Client: A proline next to the end of the chain marks the site on this target, a DUF4326 domain-containing protein from Hyphomicrobiales.

The target is: MTPAQPQRLVLSRRRGFDLQAISQALNGLPAKRVSRPGPWGNPFTIEAVMAEMGLSREAAQARAVEAFGRWIAGLPTELAAHGQPPSRETIRAALAGHNLACWCAAGTPCHADILIAIANSVAPD

The starting nanobody is: QVQLVESGGGPVEAGGSLRLSCAASGRTSDIYNMAWFRQAPGKEREFLSVLFLLINAISIADSVKGRFTMSRDPAKITVYLQMNGLKPEDTAVYYCAASTTFFYGLRPDSSEYDDWGQGTQVTVSS

Predicted starting complex, target first:
Amino acid sequence: MTPAQPQRLVLSRRRGFDLQAISQALNGLPAKRVSRPGPWGNPFTIEAVMAEMGLSREAAQARAVEAFGRWIAGLPTELAAHGQPPSRETIRAALAGHNLACWCAAGTPCHADILIAIANSVAPD
Amino acid sequence: QVQLVESGGGPVEAGGSLRLSCAASGRTSDIYNMAWFRQAPGKEREFLSVLFLLINAISIADSVKGRFTMSRDPAKITVYLQMNGLKPEDTAVYYCAASTTFFYGLRPDSSEYDDWGQGTQVTVSS
């Protein structure tokens, strides 16, 4: 009876892909998309980071996720401003107990991992 | 490279408490996560807890929730594991680990950590 642990899922365009069915089969949890467009997308796009910082796509992906984490935490990002991040409370209310899906390949950086951590963890103090 | 040094282990009677610490040195600005694992004789390494430094959040394994808590020193890259209500089955070598790679999910695989301490022995007697 141990609660399942939310995990990251990778979206696919293959015919027959069913996000909720895959999520249910994995660990019984519902899924939510956190890709763009939508309220949970990473506003720091890989393309913008590549252009602004002159980075390879792989390096820009990592930097975009780091920028998302800093933005959520209220820290400077050294990239273009994107307004106020959602609060930790808003993230928990919307995303706790859900597997989170995005296009990022397995084993690569993704802002979904940050959202999972915030939605389902506690502050150290 | 990051160097990790655990301390605070030792013998303790069942029901007792210990506080482990792990101090990080070297290229600590590159650390994304710090974690505690343990390994009992003849068993695989078991995840206990992780601190996500960038977002200042902690996840702890269900098996030790309510007895173990993780914390950090806000002034330096040092993490602690407070262990209360210790049982003989908690006897293990306790390891600190660090990763420069942002990991996936709440319970990271030990293979996702790049740097490990040498471990500190905790022995819980009845």

How do they meet?

Consultant: Every structure and outcome here is computed, with no measurement involved. Numbering is sequential along each chain, not by an antibody scheme. That proline, target P124, lies in a tail touched by binder N56, I58 and R72, while I58 pairs its backbone with target V122. The binder's F52, L54 and I55 in CDR2, and Y104 and L106 in CDR3, rest against the target's helices.

Client: Start with Y104->F in CDR3: gain, loss or wash?

Consultant: A predicted wash, so the starting sequence remains the working design. Tyrosine lies against target D113, and phenylalanine also reaches I114 and A117. The hydroxyl appears dispensable.

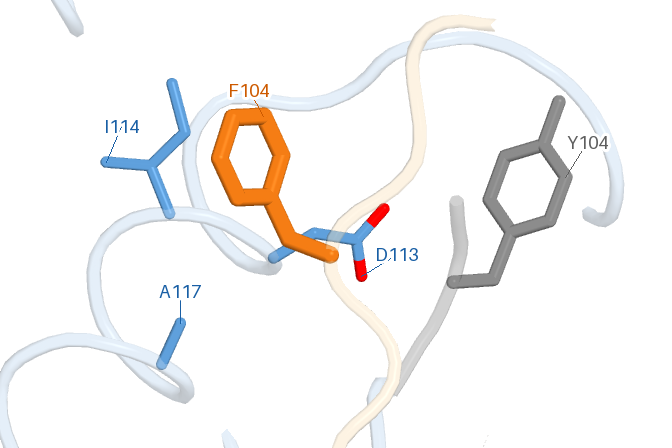
Y104->F beside target D113, I114 and A117, with the old side chain in gray overlaid on the new pose, the new one orange and the target blue. These views use one predicted model apiece and draw its polar contacts as dashes; some don't hold up in repeat predictions, and the text doesn't count them.

Client: Is the mutant with G105->A and L106->P worse than the working design?

Consultant: Yes, it is predicted to be far worse. Binder L106 covers target I116, A117 and N120, and G105 grazes D113, but the mutant cannot be placed reliably. Lost leucine packing or a stiffer CDR3 could be responsible.

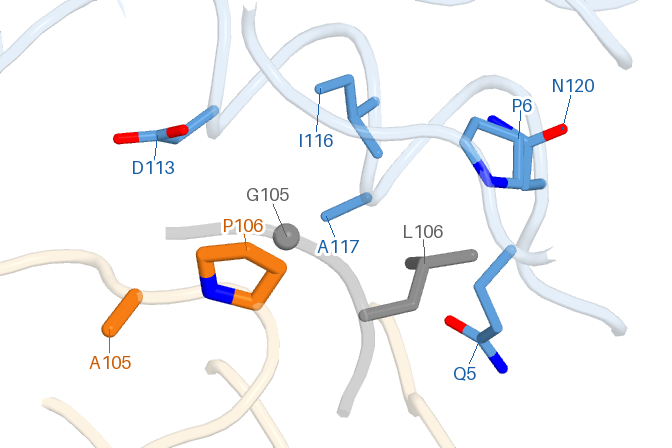
G105->A and L106->P with target D113, I116, A117 and N120.

Client: Would F102->W be preferred?

Consultant: No, predicted binding is worse. This CDR3 phenylalanine has no stable contact, and tryptophan only brushes target I114. Binder Y32 loses its hydrogen bond to target E66, and I55 leaves target I114, so the larger ring may unsettle the fit.

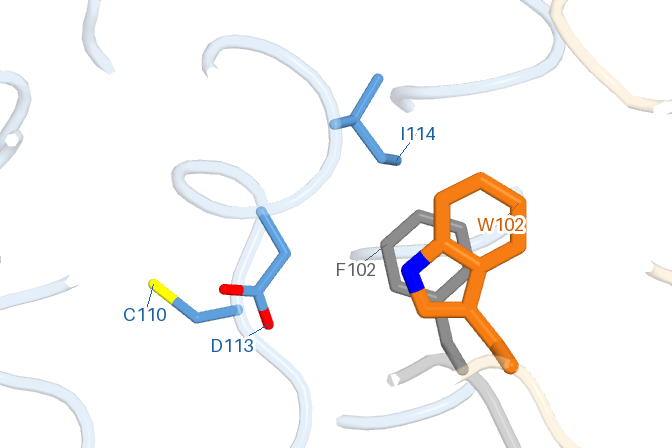
F102->W near target C110, D113 and I114.

Client: True or false: A57->V with F102->L would outperform the working design.

Consultant: True in the predictions, and both carry forward. Where alanine only skims the target, valine in CDR2 settles against its A117 and S121. Leucine finds target V65 and E66. Either gain in packing could explain the improvement.

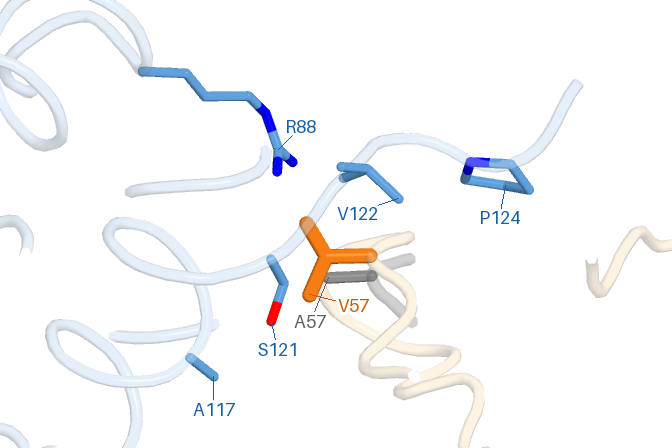
A57->V among target R88, A117, S121, V122 and P124.

Client: Where does I58->V stand?

Consultant: Ahead in predicted binding, so it is kept. Valine retains the backbone bond to target V122 and the contact with P124. Binder R72 leaves that proline, but framework T69, M70 and S71 now meet target D125, M70 through a backbone hydrogen bond. A smaller side chain may let the tail lie closer.

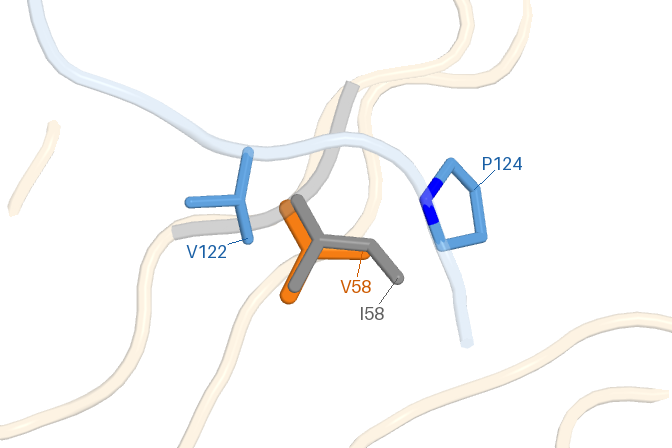
I58->V beside target V122 and P124.

Client: A quick check on G105->R with D109->S: gain, loss or wash?

Consultant: A computed wash, and neither is kept. These CDR3 positions make no lasting target contact before or after, which may be why the charge changes matter little.

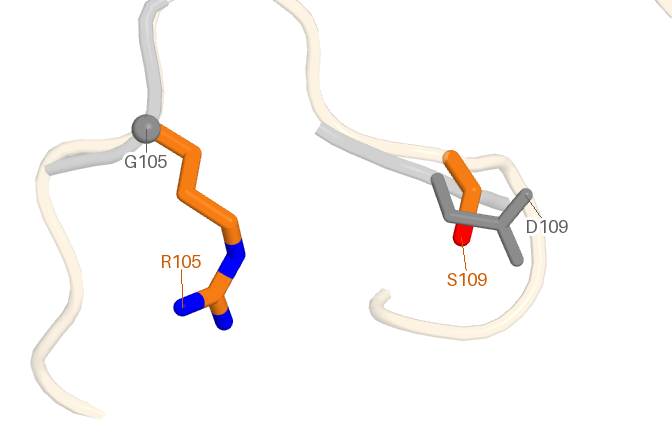
G105->R and D109->S, with no target residue close enough to draw.

Client: Is L102->E with G105->S worse?

Consultant: No, it is predicted to bind better, and both join the working design. Leucine by now touches target A62, V65 and P109, whereas glutamate merely grazes E66. Binder position 105 still has no steady partner. The contacts do not explain this gain.

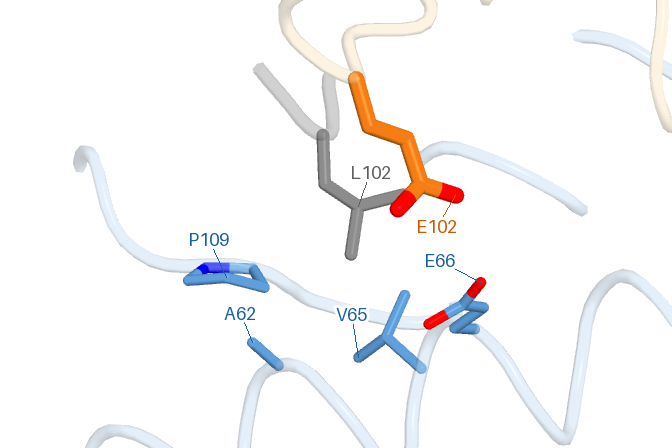
L102->E near target A62, V65, E66 and P109.

Client: Would L51->R with V58->L be preferred?

Consultant: No, the working design is expected to bind far better. In CDR2, arginine trades packing against target P124 for a salt bridge to D125. Leucine keeps the backbone bond but shifts its packing from target P124 to V122. The salt bridge may be poor compensation for uncovering the proline.

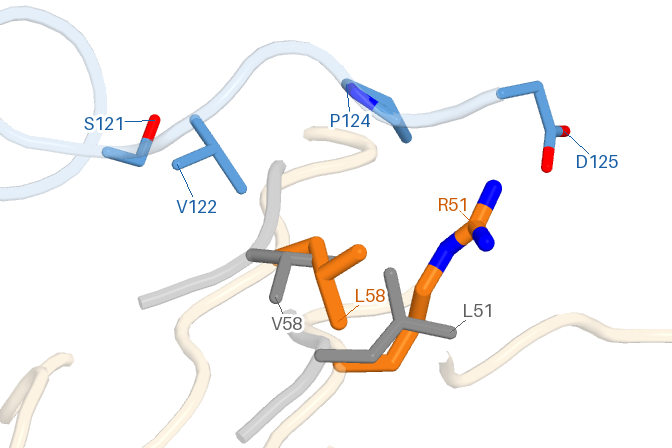
L51->R and V58->L with target S121, V122, P124 and D125.

Client: True or false: L51->E with R107->T would do better.

Consultant: False, it is predicted to do far worse. Glutamate still meets target P124, but brings negative charge near the acidic chain end. Threonine loses arginine's contact with target Q5. Either could hurt.

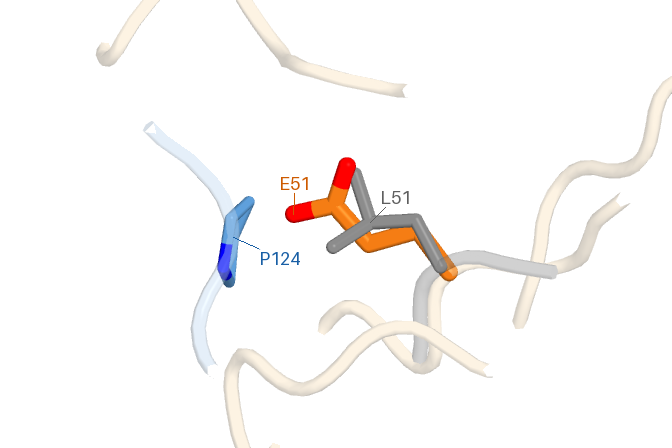
L51->E beside target P124.

Client: Where does V58->I with Y104->W stand?

Consultant: Far behind, as modelled. Isoleucine keeps the backbone bond, and tryptophan covers target D113, I114 and A117, as tyrosine now does. However, binder L51, F52 and I55 lose their respective contacts with target P124, A117 and I114, suggesting that added bulk displaces CDR2.

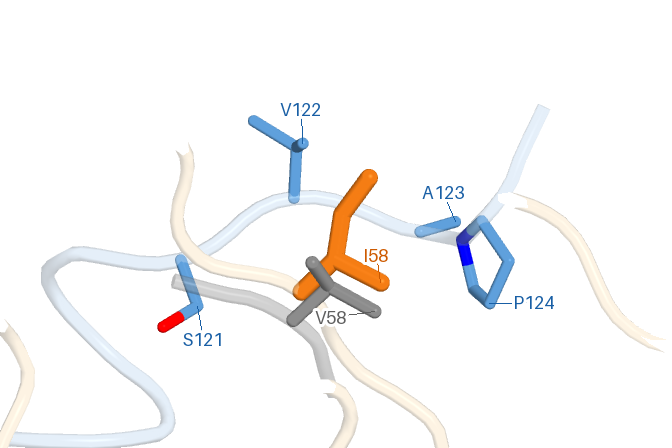
V58->I along target S121, V122, A123 and P124.

Client: F52->T with V58->L: gain, loss or wash?

Consultant: A large predicted loss. Threonine gives up the ring's contact with target A117, probably for lack of reach. Leucine retains valine's contacts, but binder T69 loses a hydrogen bond to target D125. Both helix and tail seem affected.

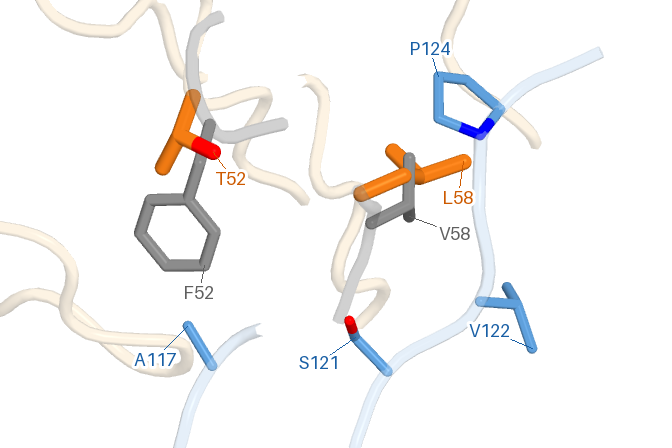
F52->T and V58->L with target A117, S121, V122 and P124.

Client: Is F52->R with E102->F worse?

Consultant: Yes, far worse by prediction. Phenylalanine at 102 gains packing against target V65 and E66, but arginine scarcely meets A117, and binder T69 lets go of target D125. A charged side chain is plausibly a poor cover for alanine's methyl group.

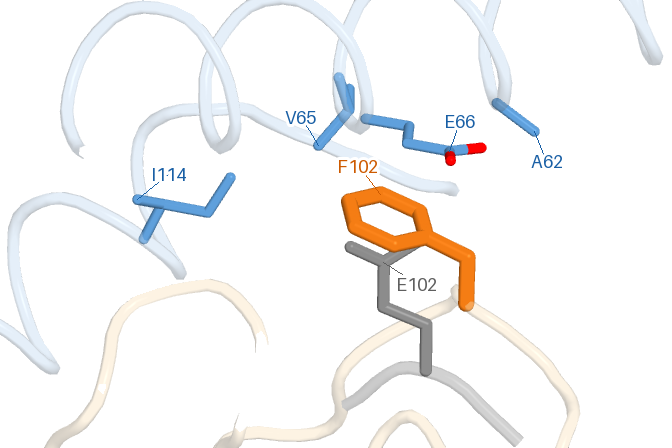
E102->F near target A62, V65, E66 and I114.

Client: Would the binder's D114->A be preferred?

Consultant: No, predicted binding is about equal, so aspartate stays. Neither residue engages the target steadily from this CDR3 position, so the charge seems unimportant.

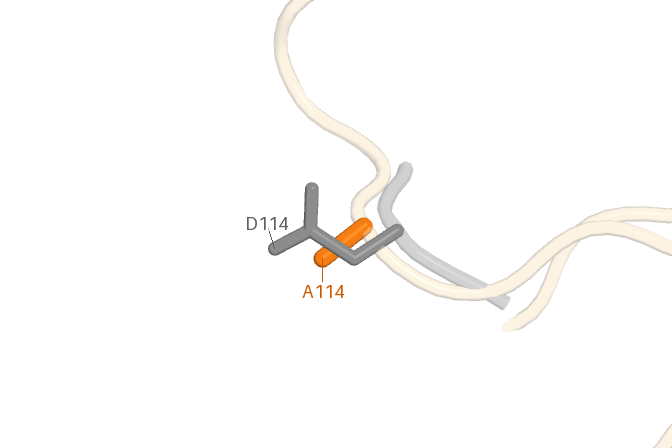
Binder D114->A, with no target residue near enough to show.

Client: True or false: F52->W would outperform the working design.

Consultant: False, they are expected to tie, and phenylalanine stays. Both rings rest on target A117, suggesting that either aromatic face suffices.

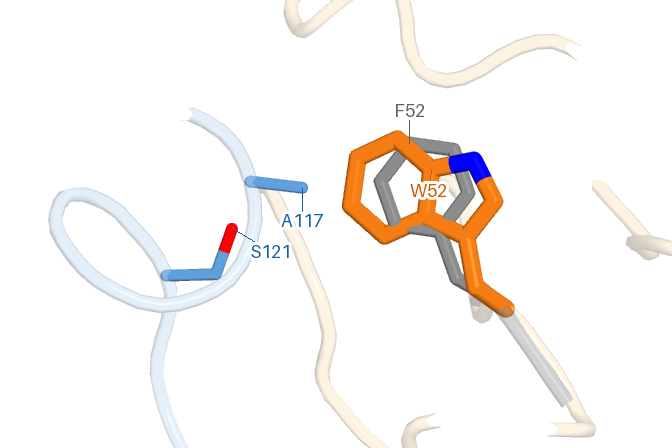
F52->W beside target A117 and S121.

Client: Where does V58->L with E102->S stand?

Consultant: Far behind in the predictions. Serine loses only a glancing contact with target E66. Leucine still bonds to target V122, yet binder T69 and M70 lose their hydrogen bonds to target D125. The larger side chain may push the tail's end away, though it is not tested alone.

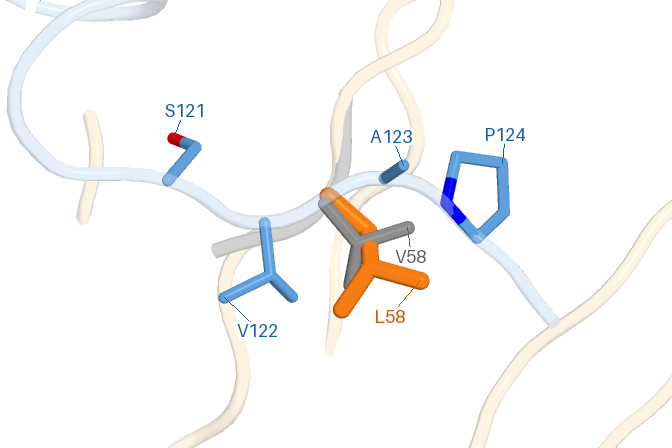
V58->L along target S121, V122, A123 and P124.

Client: And V57->F with Y104->G: gain, loss or wash?

Consultant: A large computed loss, with no dependable bound arrangement. Valine sits against target S121, where phenylalanine might not fit, and glycine removes the ring covering target D113, I114 and A117. Their effects cannot be separated.

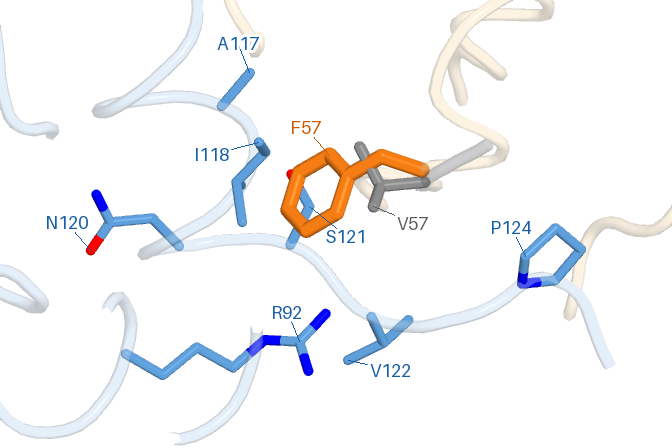
V57->F overlaid on the earlier design's pose, near target A117, I118, S121 and V122.

Client: Is R107->G worse?

Consultant: Yes, predicted binding is far worse. The contact with target Q5 disappears, and binder Y104 leaves target D113 and A117. Arginine may help position CDR3, while glycine may loosen it.

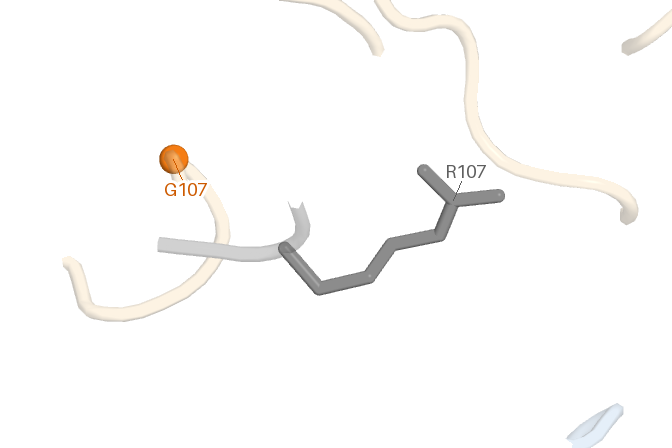
R107->G, with the old binder overlaid on the new pose and no target residue close enough to draw.

Client: Would F52->L be preferred?

Consultant: No, the working design is predicted to bind far better. Leucine hardly reaches target A117, which phenylalanine covers, and binder Y104 loses that contact too. Binder T69 also loses its bond to target D125. Being hydrophobic is apparently not enough here.

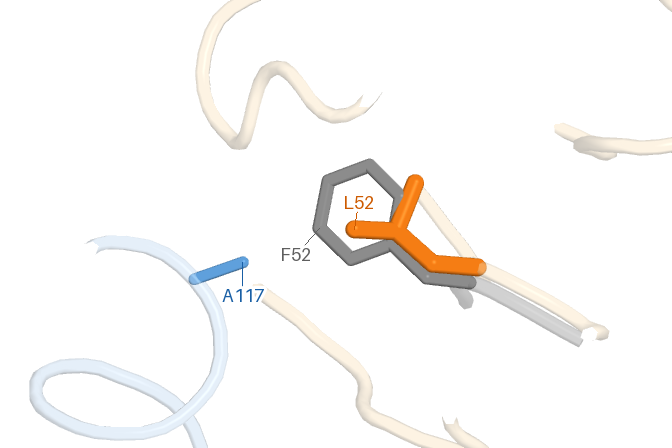
F52->L beside target A117.

Client: Which design is best overall?

Consultant: The one carrying A57->V, I58->V, F102->E and G105->S, predicted to bind far better than the start, with a confidently modelled interface.

Its sequence is: QVQLVESGGGPVEAGGSLRLSCAASGRTSDIYNMAWFRQAPGKEREFLSVLFLLINVVSIADSVKGRFTMSRDPAKITVYLQMNGLKPEDTAVYYCAASTTEFYSLRPDSSEYDDWGQGTQVTVSS

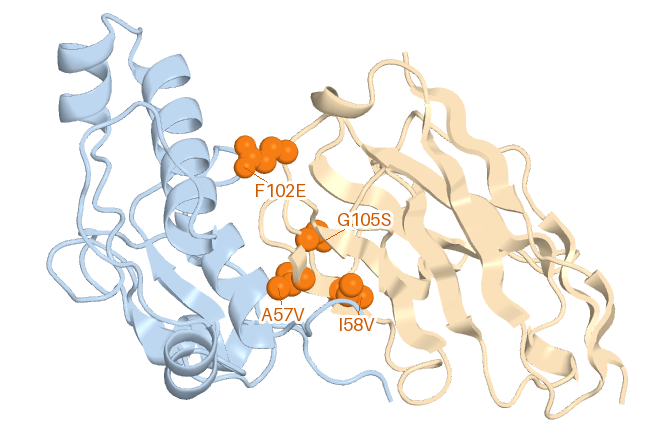
The whole final complex, with the target pale blue, the binder pale orange and side chains that differ from the start as orange spheres.

Client: What does this target want from a binder?

Consultant: The predictions favor nonpolar cover for its helix around A117 and backbone pairing along its tail. On the helix, that means an aromatic at binder 52, phenylalanine or tryptophan, and tyrosine or phenylalanine at 104, flanked by I55 and L106. Binder I55 also makes a backbone hydrogen bond to target R88, and L54 lies against target G69 and R70.

Along the tail, they favor leucine at binder 51 and compact valines at 57 and 58, with V58 bonded to target V122, and framework T69 and M70 to target D125. They also favor keeping binder R107 against target Q5. Glutamate at 102 and serine at 105 help as a pair, for unclear reasons.

They argue against leucine at 52, tryptophan at 102 and glycine at 107. Paired substitutions also warn, less directly, against charge at 51, polar residues at 52, extra bulk at 57 or 58, glycine or tryptophan at 104, and proline at 106.